Engineer: The target is a PH domain-containing protein from Neognathae, possibly just one domain of it: MEKKTILEELLLKKSQQKKKISPINYKKRLFVLTKANLSYYEYDKGKKGSKRGSIEIEKIRCVETVNLEESTPPARQYPFQIVYKGGLLYVYATSEESRERWLAALHKGNTIPLCTKIFK

The starting design is an antibody Fv: VH: QITLKESGPTLVKPTQTLTLTCTFSGFSLSKYNDHISWIRQPPGKALEWLASINNKGRTSNNPSLKSRLTVTKDTSKNQVVLTMTNMDPVDTATYYCARLGPRELFTYGLDVWGQGTLVTVSS VL: DIQMTQSPSSLSTSVGDRVTITCRASQGIIDFLAWYQQKPGKAPKLLIYAADSLESGVASRFSGSGSGTDFTFTISSLQPEDVATYFCQQSFSYPLTFGQGTKLEIK

Predicted structure:
């Protein structure tokens, strides 16, 4: 049950900056959501590669959509973020429909609150 | 069958405003993750992207042309309109509308093009 | 802005020869690169998307490779109908930008 995949899709992940002057990098990652974990993997030509990260669902604080910046290119028009203990995953879905699926799966399927709610 | 066609004047004088209409059929911009883009090509030169408009009406303009460009859509007519102010002889080019369609995950391609219309800017 | 630089600017070769065209991006674009064919007086035609994926209906002699900043377009065996100008284009960032083109001719 906890290892059953709830949602598995390729997302574009914005790399966390280690220093303010570091370039912002984007990576295509396969995200796999279960009841226990949100994990992401290298992805090449339809093949799931090595795990690049995993976050326990219980450590996720909230999820929310993010406002677009001006002149946002097509690949980066559907951002959302997942706030957890120790950081933030900033990702882009392929479409509005895809983004809504992720928010629904995280919020409804894994009982993660929306960030706009009172969660302090 | 998806088609795009540009229409508008082929000759404008310097300082005039160019208005081009892209009429498309075989798909609906309002329902898909497609974008309509305007691209131009001066004679013998490289292609230059001008602007894009998405299914929600959000536009992005080439910053080199800044406020000269306005792109609007009329979903009921399957039309996208480019307006470009203060035309100059250097703006002489073939103007295309094209669909910037999603392909594989996060990639896009200009997969359907209009035939193009040559716009000459001269006194 | 991401500058796309193609090499060579022109190429003359024989039917049946292997053709290679390169494209370099001024910064990393992952695989957000497309290749187009343009014949005189015609609109460009999409051949390759995502750096290496063949557009539907395009002949299998066309191929692409690369990621990051360095990309290659190949025609495995040149045919007479392949005489055209070829462009790369990135879709990673606005403004969308094109290479200057490579004019391909037959000797």
């Amino acid at each position: 049950m906890e290892k059953k995949t709830i949602l598995e899709e390729l997302l574009l992940k914005k790399s966390q900056q280690k220093k303010k002057i570091s370039p912002i990098n984007y990576k295509k990652r396969l995200f796999v959501l279960t009841k226990a974990n949100l994990s992401y993997y290298e992805y090449d030509k339809g093949k799931k590669g090595s795990k690049r990260g995993s976050i326990e669902i219980e450590k996720i604080r909230c999820v929310e959509t993010v406002n677009l910046e001006e002149s946002t290119p097509p690949a980066r028009q559907y951002p959302f973020q997942i706030v957890y203990k120790g950081g933030l995953l900033y990702v882009y879905a392929t479409s509005e429909e895809s983004r809504e699926r992720w928010l629904a799966a995280l919020h409804k399927g894994n009982t993660i609150p929306l960030c706009t709610k009172i969660f302090k | 069958q998806i088609t795009l066609k540009e229409s508008g004047p082929t000759l404008v004088k310097p300082t005039q405003t160019l208005t081009l209409t892209c009429t498309f059929s075989g798909f609906s911009l309002s329902k898909y993750n497609d974008h309509i883009s305007w691209i131009r090509q001066p004679p013998g030169k490289a292609l230059e992207w001008l602007a894009s408009i998405n299914n929600k009406g959000r536009t992005s303009n080439n910053p080199s042309l800044k406020s000269r460009l306005t792109v609007t859509k009329d979903t009921s007519k399957n039309q996208v309109v480019l307006t470009m102010t203060n035309m100059d002889p250097v703006d002489t080019a073939t103007y295309y509308c094209a669909r910037l369609g999603p392909r594989e995950l996060f990639t896009y391609g200009l997969d359907v093009w209009g035939q193009g219309t040559l716009v000459t800017v001269s006194s | 802005d991401i500058q796309m630089t193609q090499s060579p600017s022109s190429l003359s070769t024989s039917v049946g020869d292997r053709v290679t065209i390169t494209c370099r991006a001024s910064q990393g674009i992952i695989d957000f690169l497309a290749w187009y064919q343009q014949k005189p007086g015609k609109a460009p035609k999409l051949l390759i998307y995502a750096a290496d994926s063949l557009e539907s209906g395009v002949a299998s002699r066309f191929s692409g490779s690369g990621s990051g900043t360095d990309f290659t377009f190949t025609i495995s065996s040149l045919q007479p109908e392949d005489v055209a100008t070829y462009f790369c284009q990135q879709s990673f960032s606005y403004p969308l930008t094109f290479g200057q083109g490579t004019k391909l001719e037959i000797k």

Where do they meet?

Analyst: The structures and outcomes here are all computed predictions, with no laboratory measurement behind them. Numbering runs sequentially along each chain, and antibody residues are marked VH or VL.

On the target's strands, Leu10, Leu11, Leu12 and Tyr92 form a hydrophobic patch that meets VH Phe106. A target loop running through Pro74 lies against VH His35, VH Tyr108 and VL Tyr94. The target's Lys28 and Lys45 form salt bridges with VL Asp31 and VL Asp52, respectively.

Engineer: With that design as the reference, what does VH H35L in CDR-H1 do?

Analyst: Predicted binding is about the same. Leucine rests against the target's Pro74 as histidine does, so this contact apparently doesn't need a polar ring. The reference stays.

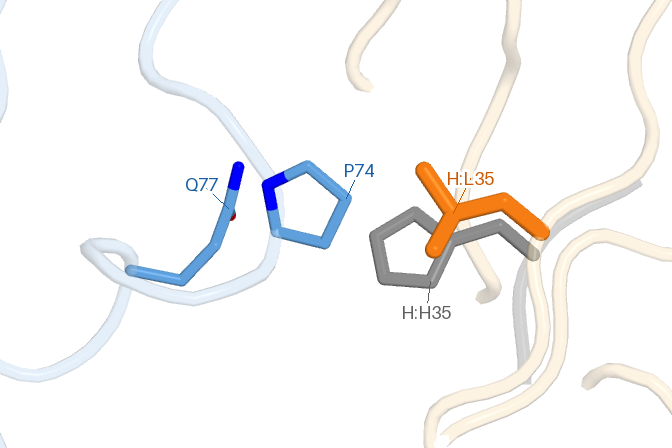
VH H35L near target Pro74 and Gln77, with the old side chain gray, the new one orange and target residues blue. Dashes in these pictures mark polar contacts in a single prediction; the discussion ignores those that don't recur across predictions.

Engineer: And VH S60Q in CDR-H2?

Analyst: It is strongly disfavored by the calculation. Serine only grazes the target's Ser71 and Thr72, and the mutant cannot be placed reliably on the target. Glutamine may be too long for that space.

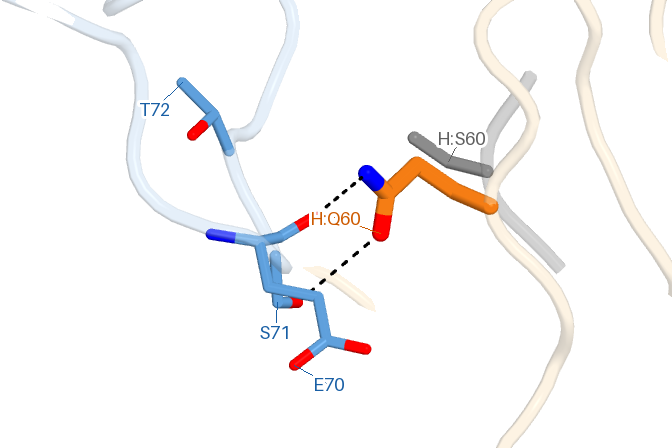
VH S60Q beside target Glu70, Ser71 and Thr72.

Engineer: What about VH N33G in CDR-H1?

Analyst: The predicted effect is neutral. Asparagine hydrogen-bonds to the target's Tyr78, which glycine hardly reaches, suggesting that the bond adds little overall. The swap is not kept.

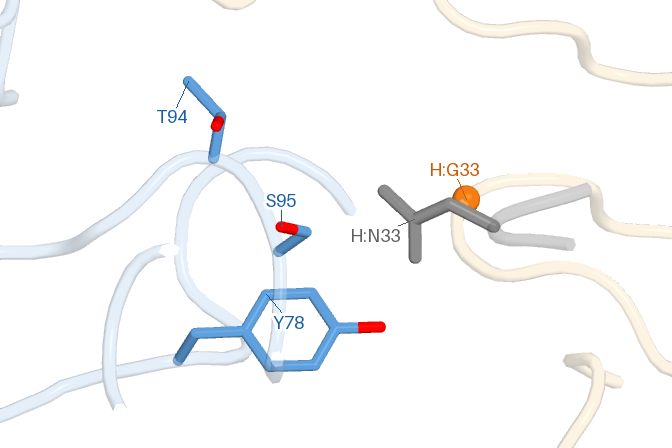
VH N33G with target Tyr78, Thr94 and Ser95.

Engineer: How does VL L96F in CDR-L3 fare?

Analyst: This mutant is a better predicted binder and becomes the reference. Leucine has no lasting contact with the target, whereas phenylalanine reaches its Pro74. Aromatic faces pair well with proline rings, which probably explains the gain.

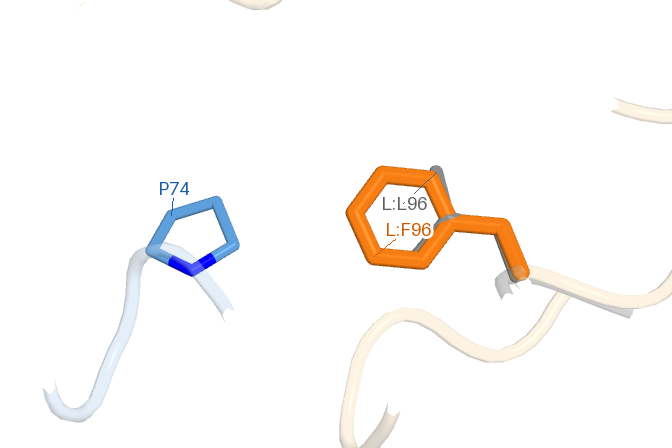
VL L96F and target Pro74.

Engineer: What happens with VH L100R in CDR-H3?

Analyst: It is predicted to impair binding severely. Leucine sits against the target's Pro74, and with arginine no dependable binding arrangement emerges. A long, charged side chain is probably hard to bury beside that proline.

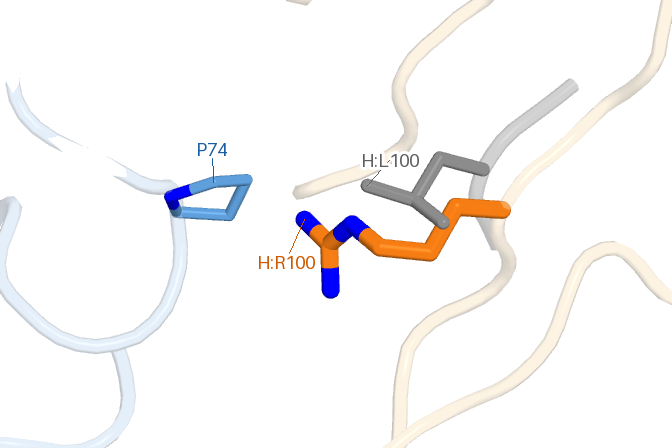
VH L100R next to target Pro74.

Engineer: And VL F32D in CDR-L1?

Analyst: That is expected to hurt. Phenylalanine lies against the target's Lys28 and Ala75, while aspartate merely brushes Arg76. The salt bridge from VL Asp31 to Lys28 goes, as does a hydrogen bond the reference makes from VH His35 to target Gln77. New bonds from VH Asn33 and VL Tyr94 to the target's backbone apparently don't compensate.

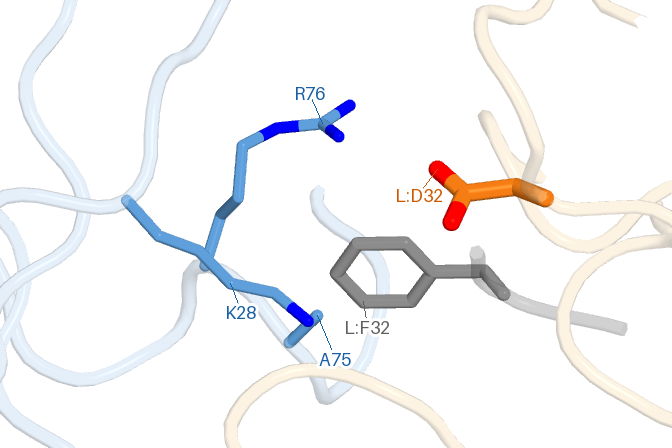
VL F32D with target Lys28, Ala75 and Arg76.

Engineer: What does VH F106Y in CDR-H3 give?

Analyst: A far poorer predicted binder. Phenylalanine nestles among the target's Leu10, Leu11, Leu12, Lys28, Ala75, Tyr92, Ala93 and Thr94. Tyrosine loses Leu10 and Lys28 but hydrogen-bonds to the backbones of Leu12 and Tyr92, and VH Asn54 gains a bond to target Gln77. Burying a hydroxyl in this greasy patch may cost more than those bonds repay.

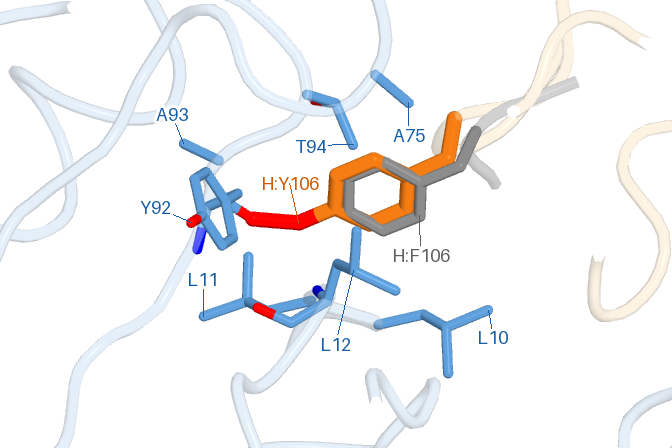
VH F106Y among target Leu10, Leu11, Leu12 and Tyr92.

Engineer: And VH F106I, at the same position?

Analyst: Predicted binding hardly changes, so phenylalanine stays. Isoleucine keeps the target's leucines and Lys28 but gives up Ala75 and Tyr92 through Thr94. VH Asn33 gains a bond to the Thr94 backbone, and VH His35 loses its bond to Gln77. Nonpolar contact with the leucine side of the patch may matter more than aromaticity.

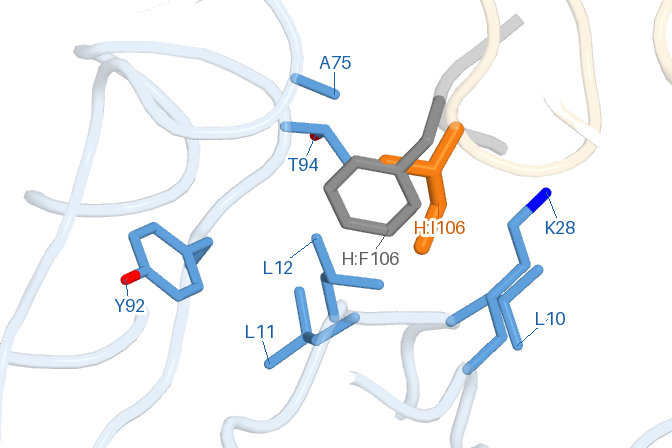
VH F106I among target Leu10, Leu11, Leu12, Lys28 and Tyr92.

Engineer: What about VH T59F in CDR-H2?

Analyst: The calculation has no real preference, and the reference stands. Neither side chain engages the target steadily, so the ring seems to have nothing to work with.

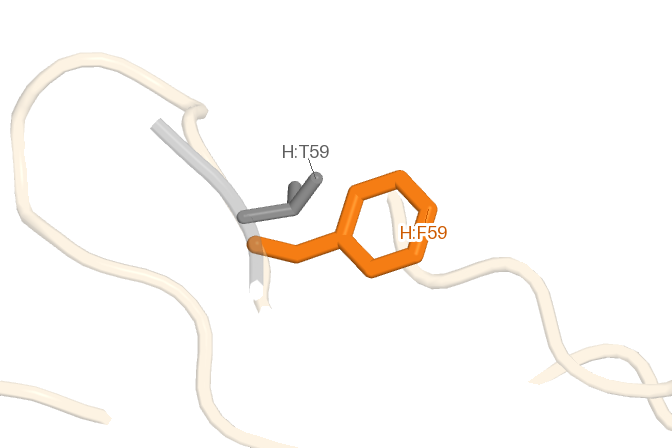
VH T59F, with no target residue near enough to draw.

Engineer: How about VH F106E in CDR-H3?

Analyst: The predicted effect is strongly negative. Phenylalanine covers the hydrophobic patch, but the glutamate mutant yields no trustworthy complex. The likely cause is the cost of stripping water from a charge among leucines.

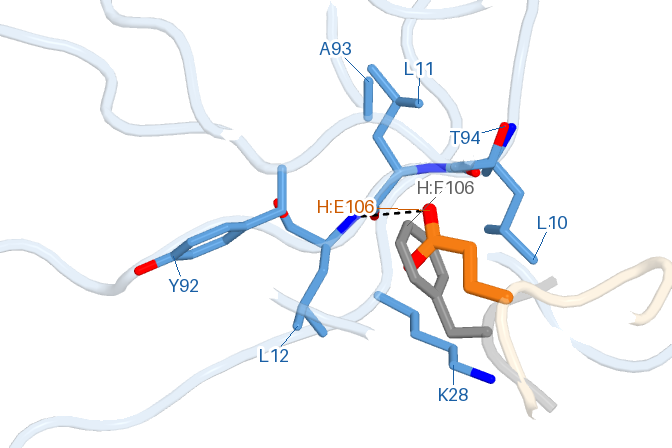
VH F106E with target Leu10, Leu11, Leu12, Lys28 and Tyr92.

Engineer: And VL S93W in CDR-L3?

Analyst: It is a comparable predicted binder and is not carried forward. Serine's hydrogen bond to the target's Arg76 gives way to tryptophan lying against Tyr26 and Arg76. VL Phe92 adds contact with target Leu12 and Arg76, while VH His35 loses its bond to Gln77. Gains and losses may cancel.

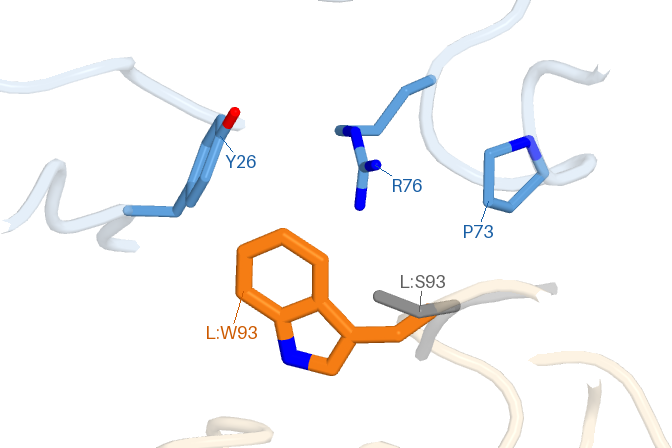
VL S93W near target Tyr26, Pro73 and Arg76.

Engineer: What does VH Y108V in CDR-H3 do?

Analyst: It is predicted to impair binding. Tyrosine covers the target's Pro74 and Ala75 and hydrogen-bonds to the Pro74 backbone. Valine holds none of these contacts, presumably being too short, and a new bond from VH Asn54 to target Gln77 doesn't seem to replace them.

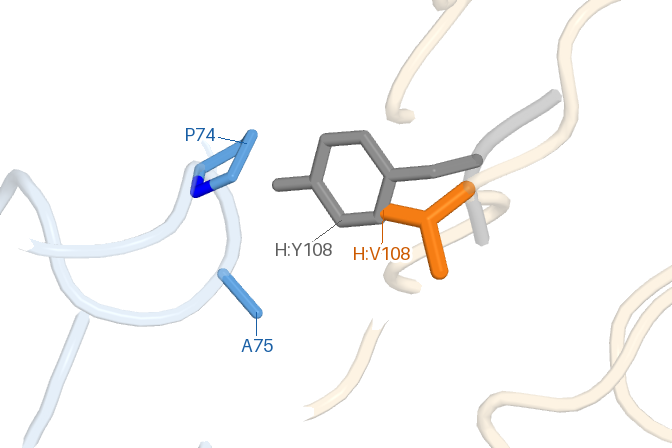
VH Y108V beside target Pro74 and Ala75.

Engineer: How does VL D31G in CDR-L1 come out?

Analyst: It is disfavored by the calculation. Glycine cannot make aspartate's salt bridge to the target's Lys28, and neighboring VL Phe32 loses that lysine too, although VH Asn33 gains a bond to the backbone of target Thr94. The acid may both pair with the lysine and hold it against the ring.

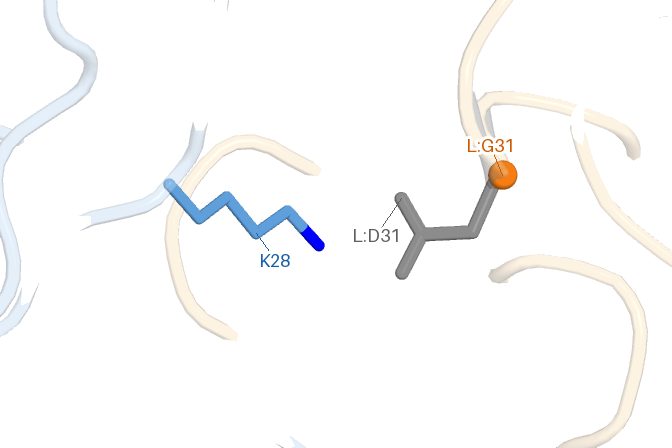
VL D31G and target Lys28.

Engineer: And VH L105D in CDR-H3?

Analyst: That is predicted to improve binding, and it joins VL L96F in the reference. Aspartate keeps leucine's contact with the target's Leu10 and its backbone hydrogen bond to Lys28, and now also leans against that lysine. Elsewhere, target Lys45 gains a salt bridge from VL Asp31 and a hydrogen bond from the VL Ala50 backbone, while VH Asn54 bonds to Gln77. Extra negative charge plausibly suits these lysines, though VH Asp105 shows no salt bridge itself.

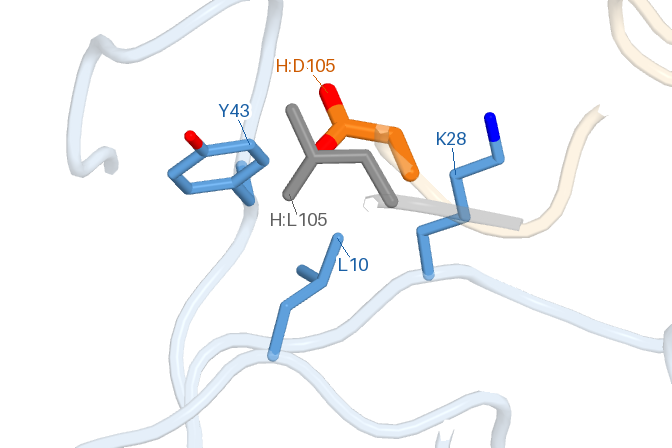
VH L105D with target Leu10, Lys28 and Tyr43.

Engineer: What about VH H35Y in CDR-H1?

Analyst: The predicted effect is positive, making this mutant the reference. Both rings touch the target's Pro74, and the bond from VH Asn54 to Gln77 disappears, so the contacts alone don't explain the gain. Tyrosine's broad ring may cover the proline better than histidine or leucine does, though the leucine comparison uses an earlier reference.

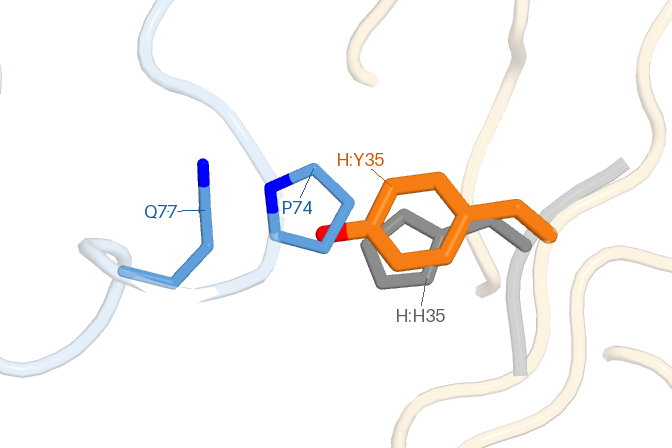
VH H35Y near target Pro74 and Gln77.

Engineer: And VH L110M in CDR-H3?

Analyst: It is expected to make little difference. Neither leucine nor methionine keeps in contact with the target, and the reference is unchanged.

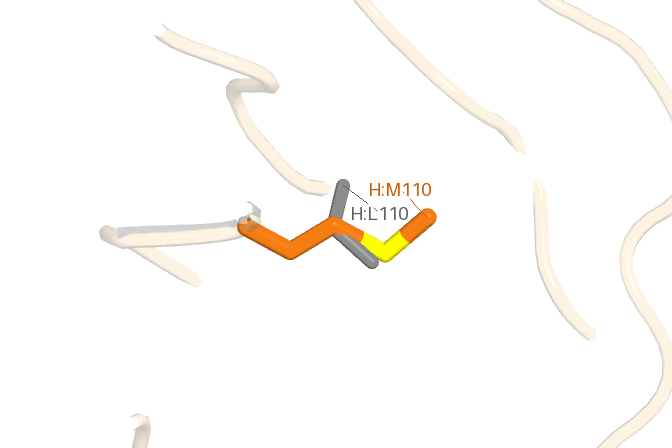
VH L110M, with no target residue within drawing range.

Engineer: Which design is best overall?

Analyst: The one with VH H35Y/L105D and VL L96F: VH: QITLKESGPTLVKPTQTLTLTCTFSGFSLSKYNDYISWIRQPPGKALEWLASINNKGRTSNNPSLKSRLTVTKDTSKNQVVLTMTNMDPVDTATYYCARLGPREDFTYGLDVWGQGTLVTVSS VL: DIQMTQSPSSLSTSVGDRVTITCRASQGIIDFLAWYQQKPGKAPKLLIYAADSLESGVASRFSGSGSGTDFTFTISSLQPEDVATYFCQQSFSYPFTFGQGTKLEIK

It is a far better predicted binder than the starting design, with moderate confidence in the modelled interface.

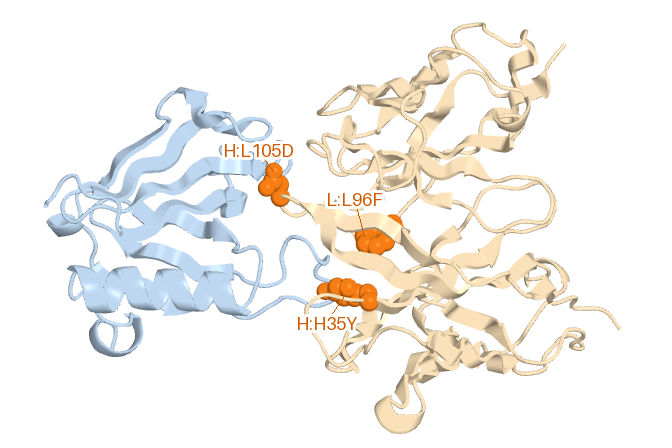
The whole final complex, with the target pale blue, the binder pale orange and side chains that differ from the start as orange spheres.

Engineer: So what does this target want from a binder?

Analyst: The predictions favor aromatic rings around the target's Pro74, from VH Tyr35, VH Tyr108 and VL Phe96, with nonpolar VH Leu100 alongside. On the target's leucine patch, they favor a purely hydrophobic residue at VH 106, either phenylalanine or isoleucine. Around its Lys28 and Lys45, they favor the acids VL Asp31 and VH Asp105, together with the ring of VL Phe32.

They disfavor a hydroxyl or an acid at VH 106, arginine at VH 100 and glutamine in place of the small VH Ser60. Trimming VH Tyr108 or VL Asp31 is also expected to hurt, as is trading VL Phe32 for an acid, even with a lysine next to it.